Fitting a nanobody to the strands of Atg27

A binding site made largely of β-strands poses a mixed chemical problem. Exposed backbone groups need hydrogen-bond partners, while greasy, polar and charged side chains lie close together, and a binder has to repay the cost of removing water from each polar group it covers. The target here is such a site on the MRH domain of autophagy-related protein 27 (Atg27) from Candida glabrata, and the binder is a 126-residue nanobody. All structures and binding outcomes below are computed, and none has been measured.

Target sequence: LNCKNHNVLSNYNVANKDILLKNELDTPPSKTSEMWYLAPCEDGSRRQRPSECSSDDLMCAIRHVKVDGSDHLTQKLDVHKSAKYEVEEVESGGFDIRFLGVKWGSNTIDATLSYSCDTNLKTDELVTTIWNSEYVLIEMSGPSGCKR

Starting nanobody: QVQLVESGGGLVQPGGSLRLSCAASGFTSEEYARSSMGWFRQAPGQGLEAVAAIIGGLGRTYYADSVKGRFTISRDNSKNTLYLQMNSLRAEDTAVYYCAAQPVVPVEENYFKTYWGQGTLVTVSS

In silico complex, binder last:
């Protein structure tokens, strides 16, 4: 996604660095860990990513489950730079980037990265991550969702 | 320390109703009101499925397609309690239901935390 030349996204200061978000969930008898790498813009900087992530991904998320000393990759989200997408401005301020037909585990889903405007924040906050068999949402709030 | 405790599960006939509650402690009132919260479920032999959620302080809601029109999520910030009203219950709604909460965190922390309750069993059976 070329954010600088996109007719909507060029009006925003979309974060141009790879965002890493780690989560650990206590799911007895197992433990679940997630890592999310979010760089929707092609011209953004990239962190070194795990080998499970393709070098052509804009966004990559991986989920591992550890049970009885065994660690298993159970789900992966790959949003390839060639993925179909839609961008929609939100009436209350901000925008959504919806990546179409991506794989999350055994499912084919849409993945939405949502930015809401909040001028009271100096930097963006993570509001939530939601996923189910039909949908992935990552919602942020802060200056990145505010028009220039 | 944050704790979430679910209640309200039980046995109900198809077409019946139940109301689940999730009491949160260890949040300040402001933290609770800004948090995203939701219900997840797990049926025997299946993975964890998101059912419904309230997103952030403004409270946008999401529902799984399988429960739209039948379930309603709500939150009482004065009691730090999340609810799930389940109507028109079906056998396939049988599962352990978990409450979850995600406090808002700065993106630059590079980490987020999801808190979970221990679950409450809902059985829908003749």
């Amino acid at each position: 996604l070329n954010c600088k030349n996109h007719n909507v996204l060029s009006n925003y200061n979309v974060a141009n660095k790879d965002i890493l978000l780690k989560n650990e969930l206590d799911t007895p008898p197992s433990k679940t860990s997630e890592m999310w790498y979010l760089a929707p813009c092609e011209d953004g900087s990239r962190r070194q990513r795990p080998s499970e992530c393709s070098s052509d991904d804009l966004m990559c998320a991986i989920r591992h489950v550890k049970v009885d000393g065994s660690d298993h990759l159970t789900q992966k989200l790959d949003v390839h730079k060639s993925a179909k997408y839609e961008v929609e401005e939100v009436e209350s301020g901000g925008f959504d980037i919806r990546f179409l037909g991506v794989k999350w585990g055994s499912n084919t889903i849409d993945a939405t990265l949502s930015y809401s405007c909040d001028t009271n924040l100096k930097t963006d906050e993570l509001v939530t991550t939601i996923w189910n068999s039909e949908y992935v949402l990552i919602e942020m709030s802060g200056p990145s969702g505010c028009k220039r | 320390q944050v704790q979430l405790v679910e209640s309200g599960g039980g046995l109900v006939q198809p077409g019946g109703s139940l109301r689940l509650s999730c009491a949160a402690s260890g949040f300040t009132s402001e933290e609770y009101a800004r948090s995203s919260m939701g219900w997840f479920r797990q049926a025997p032999g299946q993975g964890l499925e998101a059912v419904a959620a309230i997103i952030g302080g403004l409270g946008r809601t999401y529902y799984a397609d399988s429960v739209k029109g039948r379930f309603t999520i709500s939150r009482d910030n004065s009691k730090n309690t999340l609810y799930l009203q389940m109507n028109s219950l079906r056998a396939e709604d049988t599962a352990v239901y978990y409450c979850a909460a995600q406090p808002v965190v700065p993106v630059e922390e590079n980490y987020f935390k999801t808190y979970w309750g221990q679950g409450t069993l809902v059985t829908v059976s003749s």

Numbering runs sequentially along each chain, not by an antibody scheme. Each round mutates the best nanobody so far, called the reference, and is judged against it. The nanobody's binding loops are CDR1, CDR2 and CDR3.

What does Tyr do in place of a small polar residue in CDR3, with Thr114→Tyr?

Prediction: Predicted binding is essentially unchanged, and the reference stays. The threonine hydrogen-bonds to target Asn23, whereas the longer tyrosine reaches the backbone and side chain of target Thr129. This looks like an even trade.

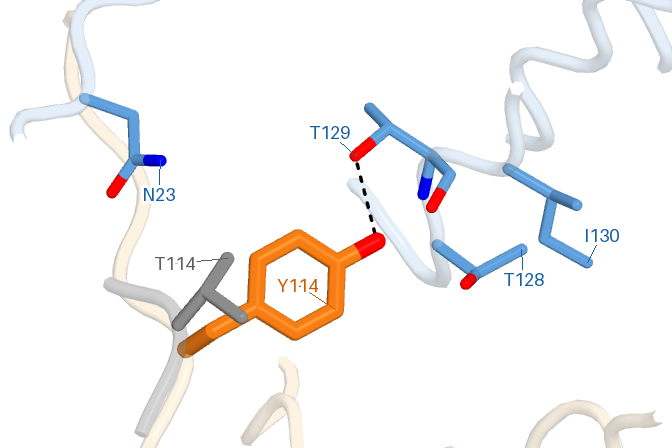
Thr114→Tyr, with the old side chain in gray, the new one in orange, and target Asn23, Thr128, Thr129 and Ile130 in blue. These views use one predicted model apiece and draw its polar contacts as dashes; the text counts only contacts that most of the models share.

How does Arg34→Met in CDR1 fare?

Prediction: Predicted affinity falls, so arginine stays. Arg34 forms a salt bridge with target Glu125, while the uncharged methionine finds no lasting partner. Losing that charge pair is the likely cost.

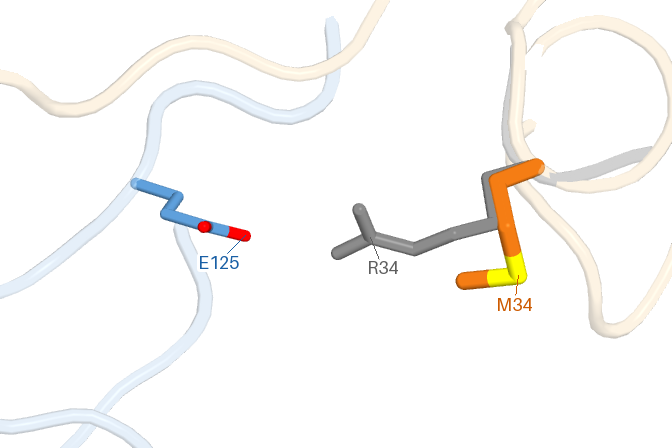
Arg34→Met beside target Glu125.

What follows from Asn110→Met in CDR3?

Prediction: The mutation is predicted to weaken binding and is dropped. Asn110 pairs its backbone with that of target Lys22 and hydrogen-bonds to target Arg47. Methionine rests against target Leu20 and Arg47 but makes neither bond, suggesting that packing is a poor substitute here.

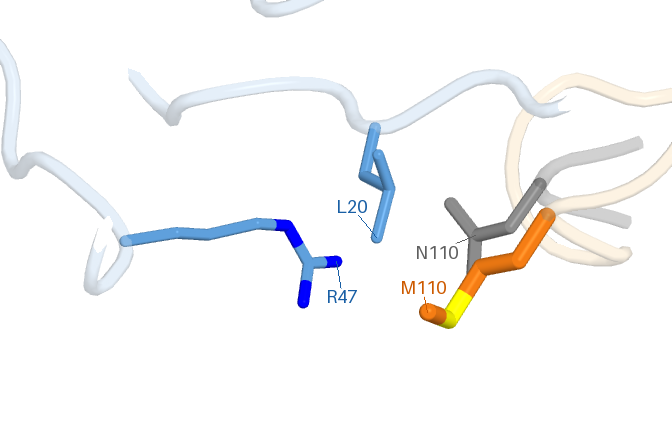
Asn110→Met with target Leu20 and Arg47.

What happens when Gly56→Arg in CDR2 comes with Phe112→Tyr in CDR3?

Prediction: The double mutant is a poorer predicted binder and is set aside. Arg56 leans on target Val127, which glycine only grazes. Tyr112 adds a hydrogen bond to target Thr129 but loses phenylalanine's contact with target Trp36 and its backbone bond to Lys22. The salt bridge from binder Arg60 to target Glu139 also goes. This round cannot divide the blame between the mutations.

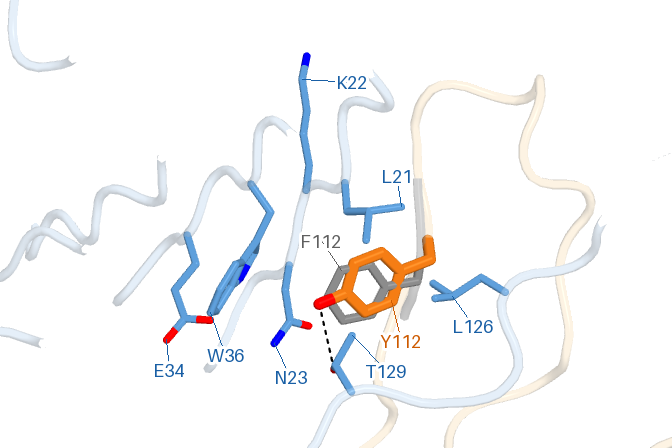
Phe112→Tyr among target residues including Lys22, Trp36 and Thr129.

What about Phe112→Gln?

Prediction: Predicted affinity holds about level, and phenylalanine is retained. Its ring lies against target Leu21, Lys22, Asn23, Trp36, Leu126 and Thr129. Glutamine keeps only the Leu126 packing, but hydrogen-bonds to the backbone of target Leu126 and Val127. Those bonds may compensate, along with new framework contacts such as binder Phe40 against target Trp131.

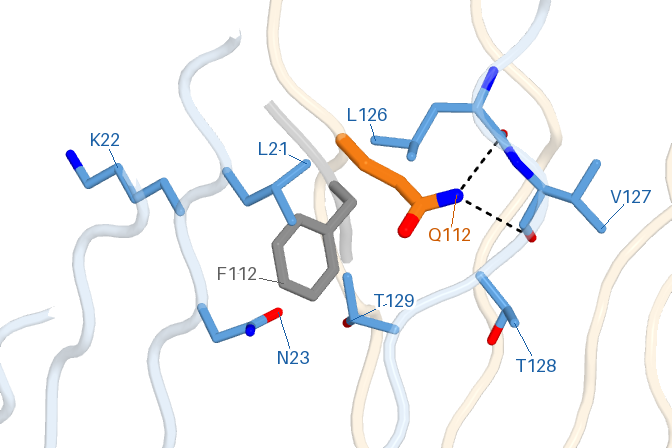
Phe112→Gln with target Leu21 to Asn23 and Leu126 to Thr129.

How does the design respond to Val105→Thr in CDR3?

Prediction: Predicted affinity rises, and this becomes the reference. Threonine has nearly the shape of valine, with a hydroxyl replacing a methyl. It keeps the backbone pairing with target Leu126 but no longer packs against that residue. Elsewhere, the backbone of binder Ala50 bonds to target Asn132, and binder Asn110 to the backbone of target Leu20. The local contacts alone do not explain the gain.

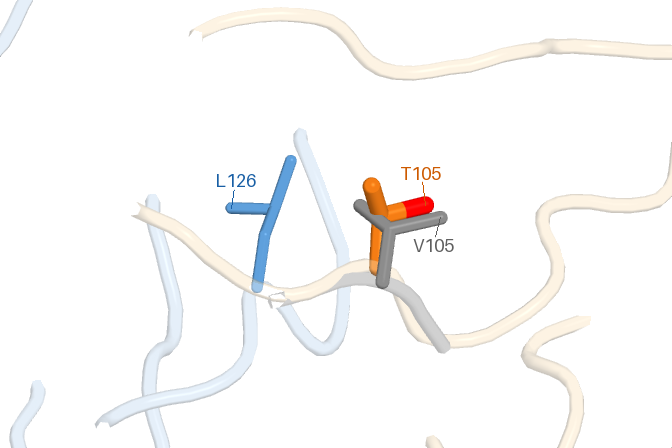
Val105→Thr beside target Leu126.

What do Gln102→Met and Glu108→Pro do together in CDR3?

Prediction: Predicted binding is greatly reduced, and neither is kept. Gln102 hydrogen-bonds to target Thr128 and Thr129, whereas methionine offers only packing, against target Leu126 and Thr128. Proline loses the contact Glu108 makes with target Thr123. Lost hydrogen bonds and a constrained loop are both plausible causes, but neither is isolated.

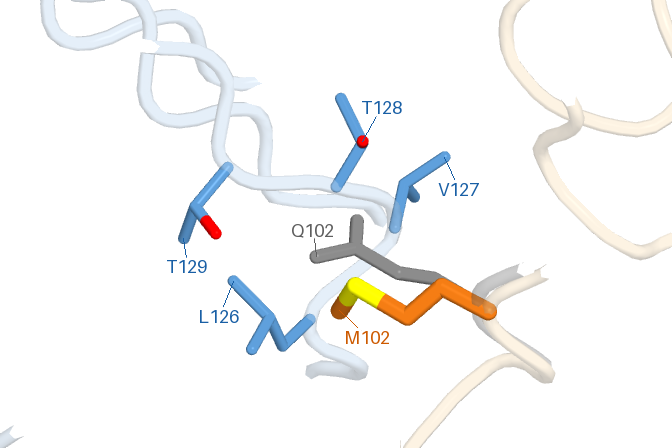
Gln102→Met with target Leu126, Val127, Thr128 and Thr129.

Where does Glu109→Ser in CDR3 lead?

Prediction: Predicted affinity barely moves, leaving the reference as it is. Neither residue holds a contact with the target, and the shifts elsewhere, several around target Glu134, appear to balance out.

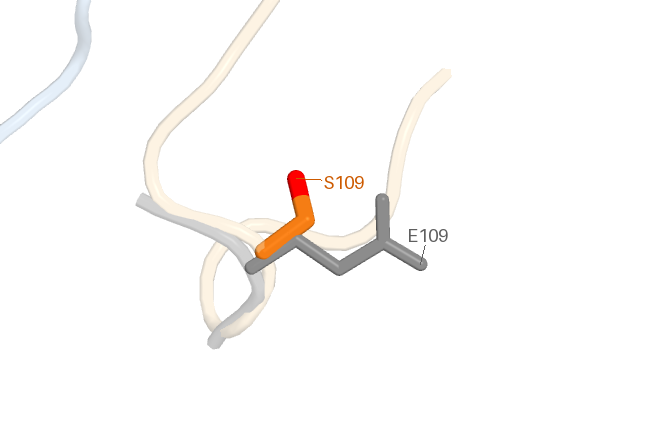
Glu109→Ser, with no target residue near enough to draw.

What is the effect of Leu58→Asn in CDR2?

Prediction: This is a comparable predicted binder and is not adopted. Neither leucine nor asparagine engages the target steadily, which may be why the change in polarity matters little.

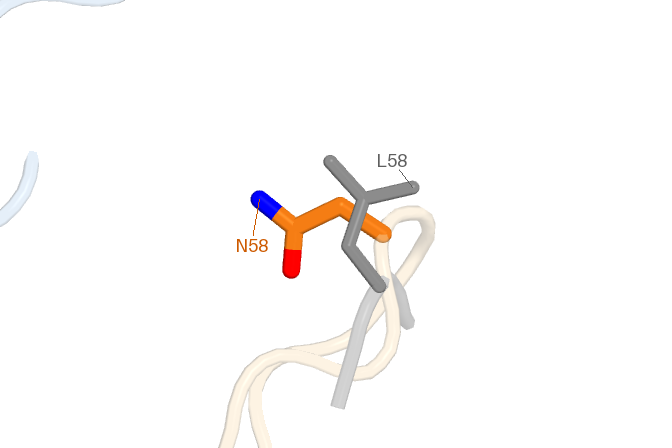
Leu58→Asn, with no target residue in drawing range.

And Ser35→Ala in CDR1?

Prediction: Predicted binding stays about the same, so the reference stands. The mutation removes a hydroxyl from a position that has no persistent target contact before or after.

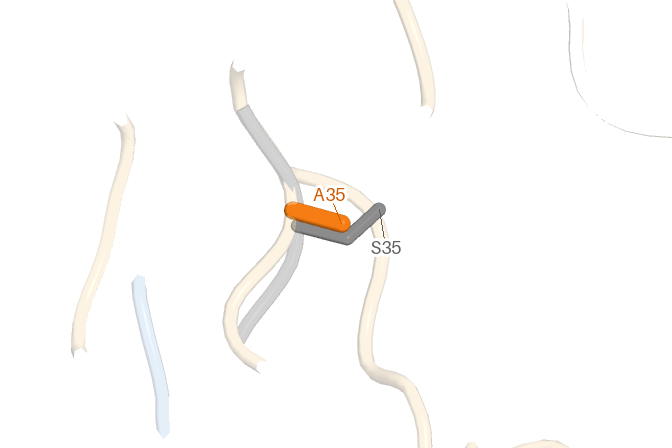
Ser35→Ala, with no target residue close enough to show.

What comes of pairing Tyr111→Ala with Phe112→Asp in CDR3?

Prediction: Predicted affinity falls sharply, and the pair is discarded. In the reference, Tyr111 lies against target Lys22, and Phe112 sits among target Leu21, Trp36 and Leu126. The mutant cannot be placed reliably on the target, so its contacts are unknown. Removing both rings while bringing a charge to a largely greasy patch is a plausible explanation.

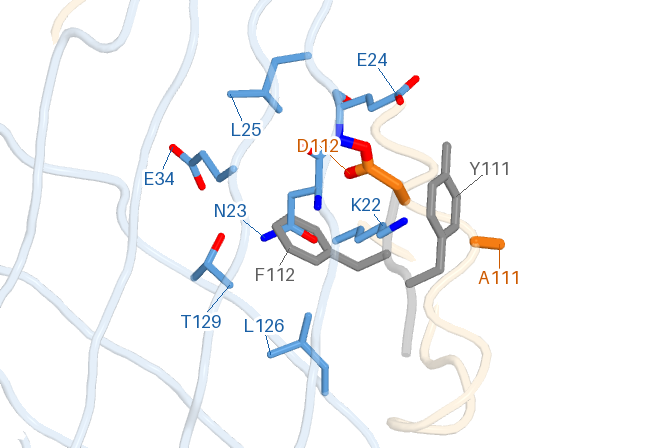
Tyr111→Ala and Phe112→Asp with target Lys22 to Leu25, Glu34, Leu126 and Thr129.

How do Thr105→Ile and Phe112→Tyr fare together?

Prediction: The combination is predicted to weaken binding greatly and is rejected. Ile105 keeps the backbone bond to target Leu126 and adds packing there. Tyr112 retains the ring's contacts and adds hydrogen bonds to target Glu34, Trp36 and Thr129. These richer contacts do not account for the loss.

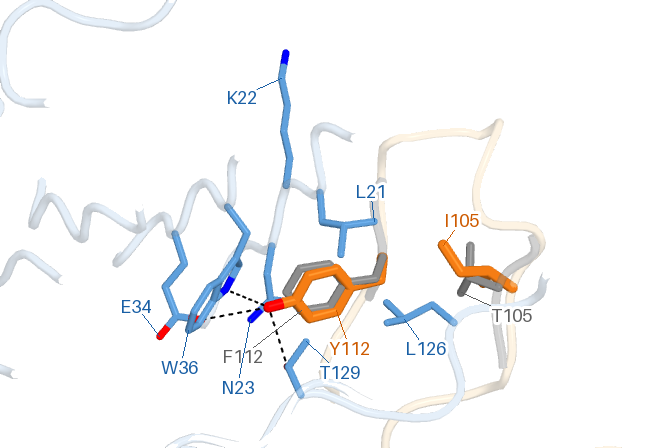
Thr105→Ile and Phe112→Tyr with target residues including Glu34, Trp36 and Leu126.

What does Phe112→Tyr do alone?

Prediction: Predicted binding is roughly unchanged, and phenylalanine stays. Tyrosine preserves the packing and hydrogen-bonds to target Glu34 and Trp36, perhaps just repaying the cost of taking its hydroxyl out of water. The previous round's loss therefore points to Ile105, alone or in combination with tyrosine.

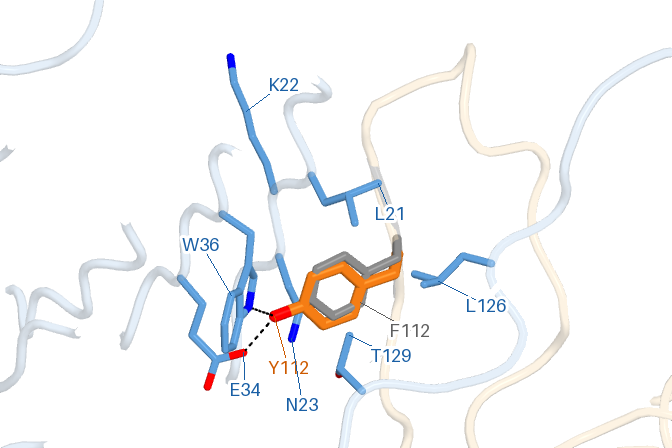
Phe112→Tyr with target residues including Leu21, Glu34 and Trp36.

What changes with Ile55→Thr in CDR2?

Prediction: Predicted binding is slightly improved, giving a new reference. Isoleucine touches target Thr128 and Ile130, while the smaller threonine touches target Val127. Binder Ala53 now meets Ile130, and binder Tyr62 and the Tyr63 backbone hydrogen-bond to target Glu139 and Tyr135, respectively, although binder Gln102 loses its bond to Thr128. A smaller side chain may let this region settle differently.

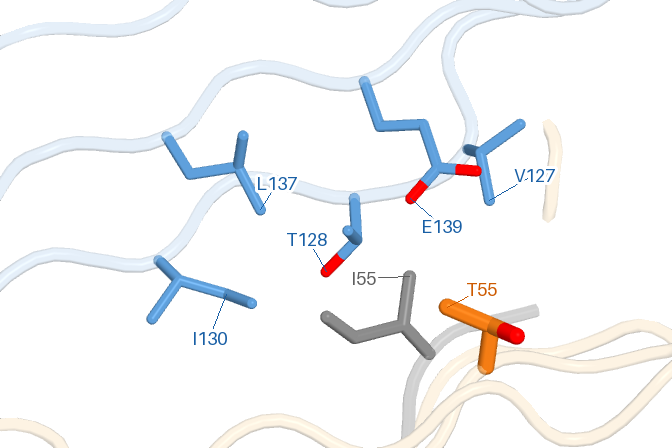
Ile55→Thr with target Val127, Thr128, Ile130, Leu137 and Glu139.

What if Ser35→Ala and Glu109→Ser are now combined?

Prediction: The pair is predicted to strengthen binding, and both join the reference. Neither position has a stable target contact before or after. Binder Ser66 gains a hydrogen bond to target Glu134 while binder Thr114 loses one to target Asn23, which hardly explains the result. Each mutation is neutral alone on the earlier reference, so the gain may depend on their pairing or on Thr55.

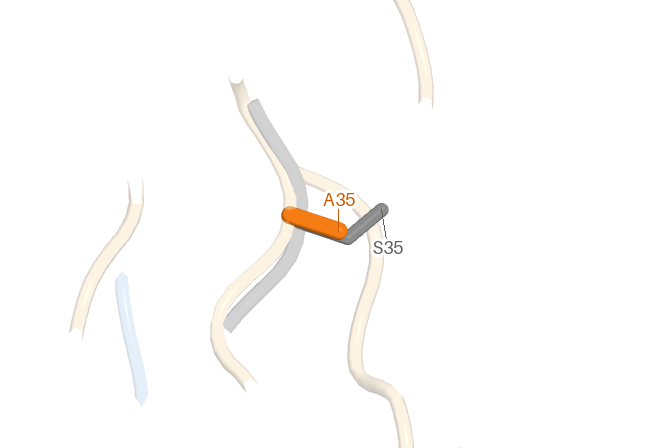
Ser35→Ala, with no target residue near enough to appear.

How does Pro106→Arg in CDR3 turn out?

Prediction: Predicted affinity falls, and proline is kept. Proline only brushes target Asp124 and Glu125, and arginine does little more, forming no salt bridge with either acid. Binder Leu48 also loses contact with target Trp131. Proline's rigidity may help hold its neighbors against the target backbone.

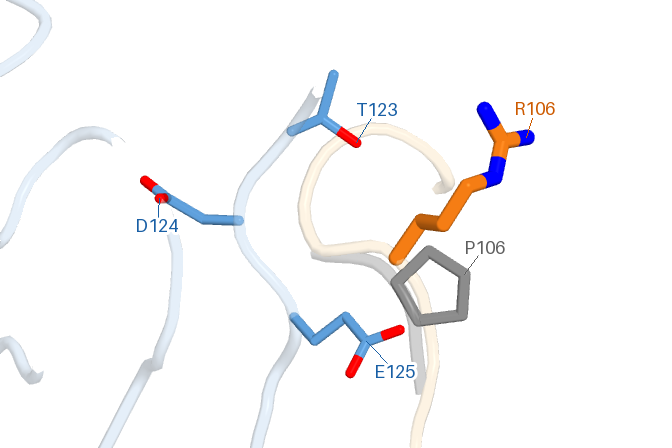
Pro106→Arg near target Thr123, Asp124 and Glu125.

What does Phe112→Tyr do on the current reference?

Prediction: This time it gives a poorer predicted binder and is not kept. The hydroxyl again bonds to target Glu34 and Trp36, and most ring contacts survive. However, binder Phe40 and Leu48 both lose their packing against target Trp131, so the cost may lie in the framework's fit.

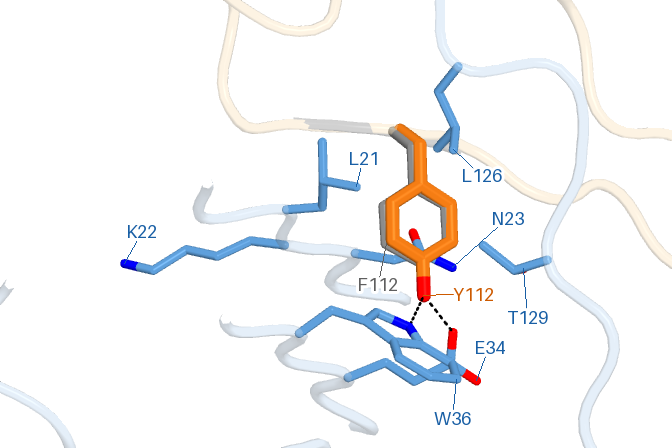
Phe112→Tyr amid target residues including Lys22, Glu34, Trp36 and Leu126.

The best design overall carries Ser35→Ala, Ile55→Thr, Val105→Thr and Glu109→Ser. It is a far better predicted binder than the start, and its interface is modelled with confidence.

Final nanobody: QVQLVESGGGLVQPGGSLRLSCAASGFTSEEYARASMGWFRQAPGQGLEAVAAITGGLGRTYYADSVKGRFTISRDNSKNTLYLQMNSLRAEDTAVYYCAAQPVTPVESNYFKTYWGQGTLVTVSS

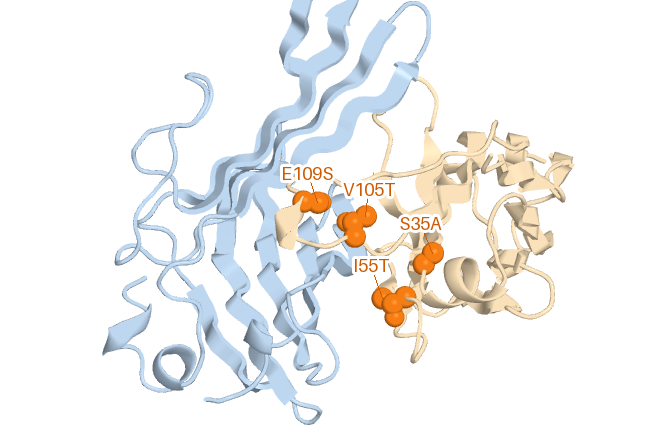
The final complex, with the target in pale blue, the binder in pale orange and the mutated side chains as orange spheres.

For this target, the predictions favor a CDR3 that pairs backbone to backbone: binder positions 105 and 107 with target Leu126 and Asp124, and binder 110 and 112 with target Lys22. Binder Val107 adds nonpolar contact with target Ile19 and Met140, and framework Phe40, Leu48 and Trp116 cover target Trp131. Around this, they favor binder Arg34 opposite target Glu125 and hydrogen-bonding amides at 110 and, less certainly, 102. Binder Arg60 pairs with target Glu139, though it is never mutated.

On the binder, they also favor threonine at 105 and, slightly, at 55, proline at 106, and Ala35 together with Ser109. Phenylalanine is the dependable choice at 112, although glutamine matches it in the starting design and tyrosine is neutral at best. They disfavor methionine at 34 or 110, arginine at 106, and the combinations Arg56 with Tyr112, Met102 with Pro108, Ala111 with Asp112, and Ile105 with Tyr112. Extra contacts alone are an unreliable guide to predicted affinity, so each mutation needs judging in the design that will carry it.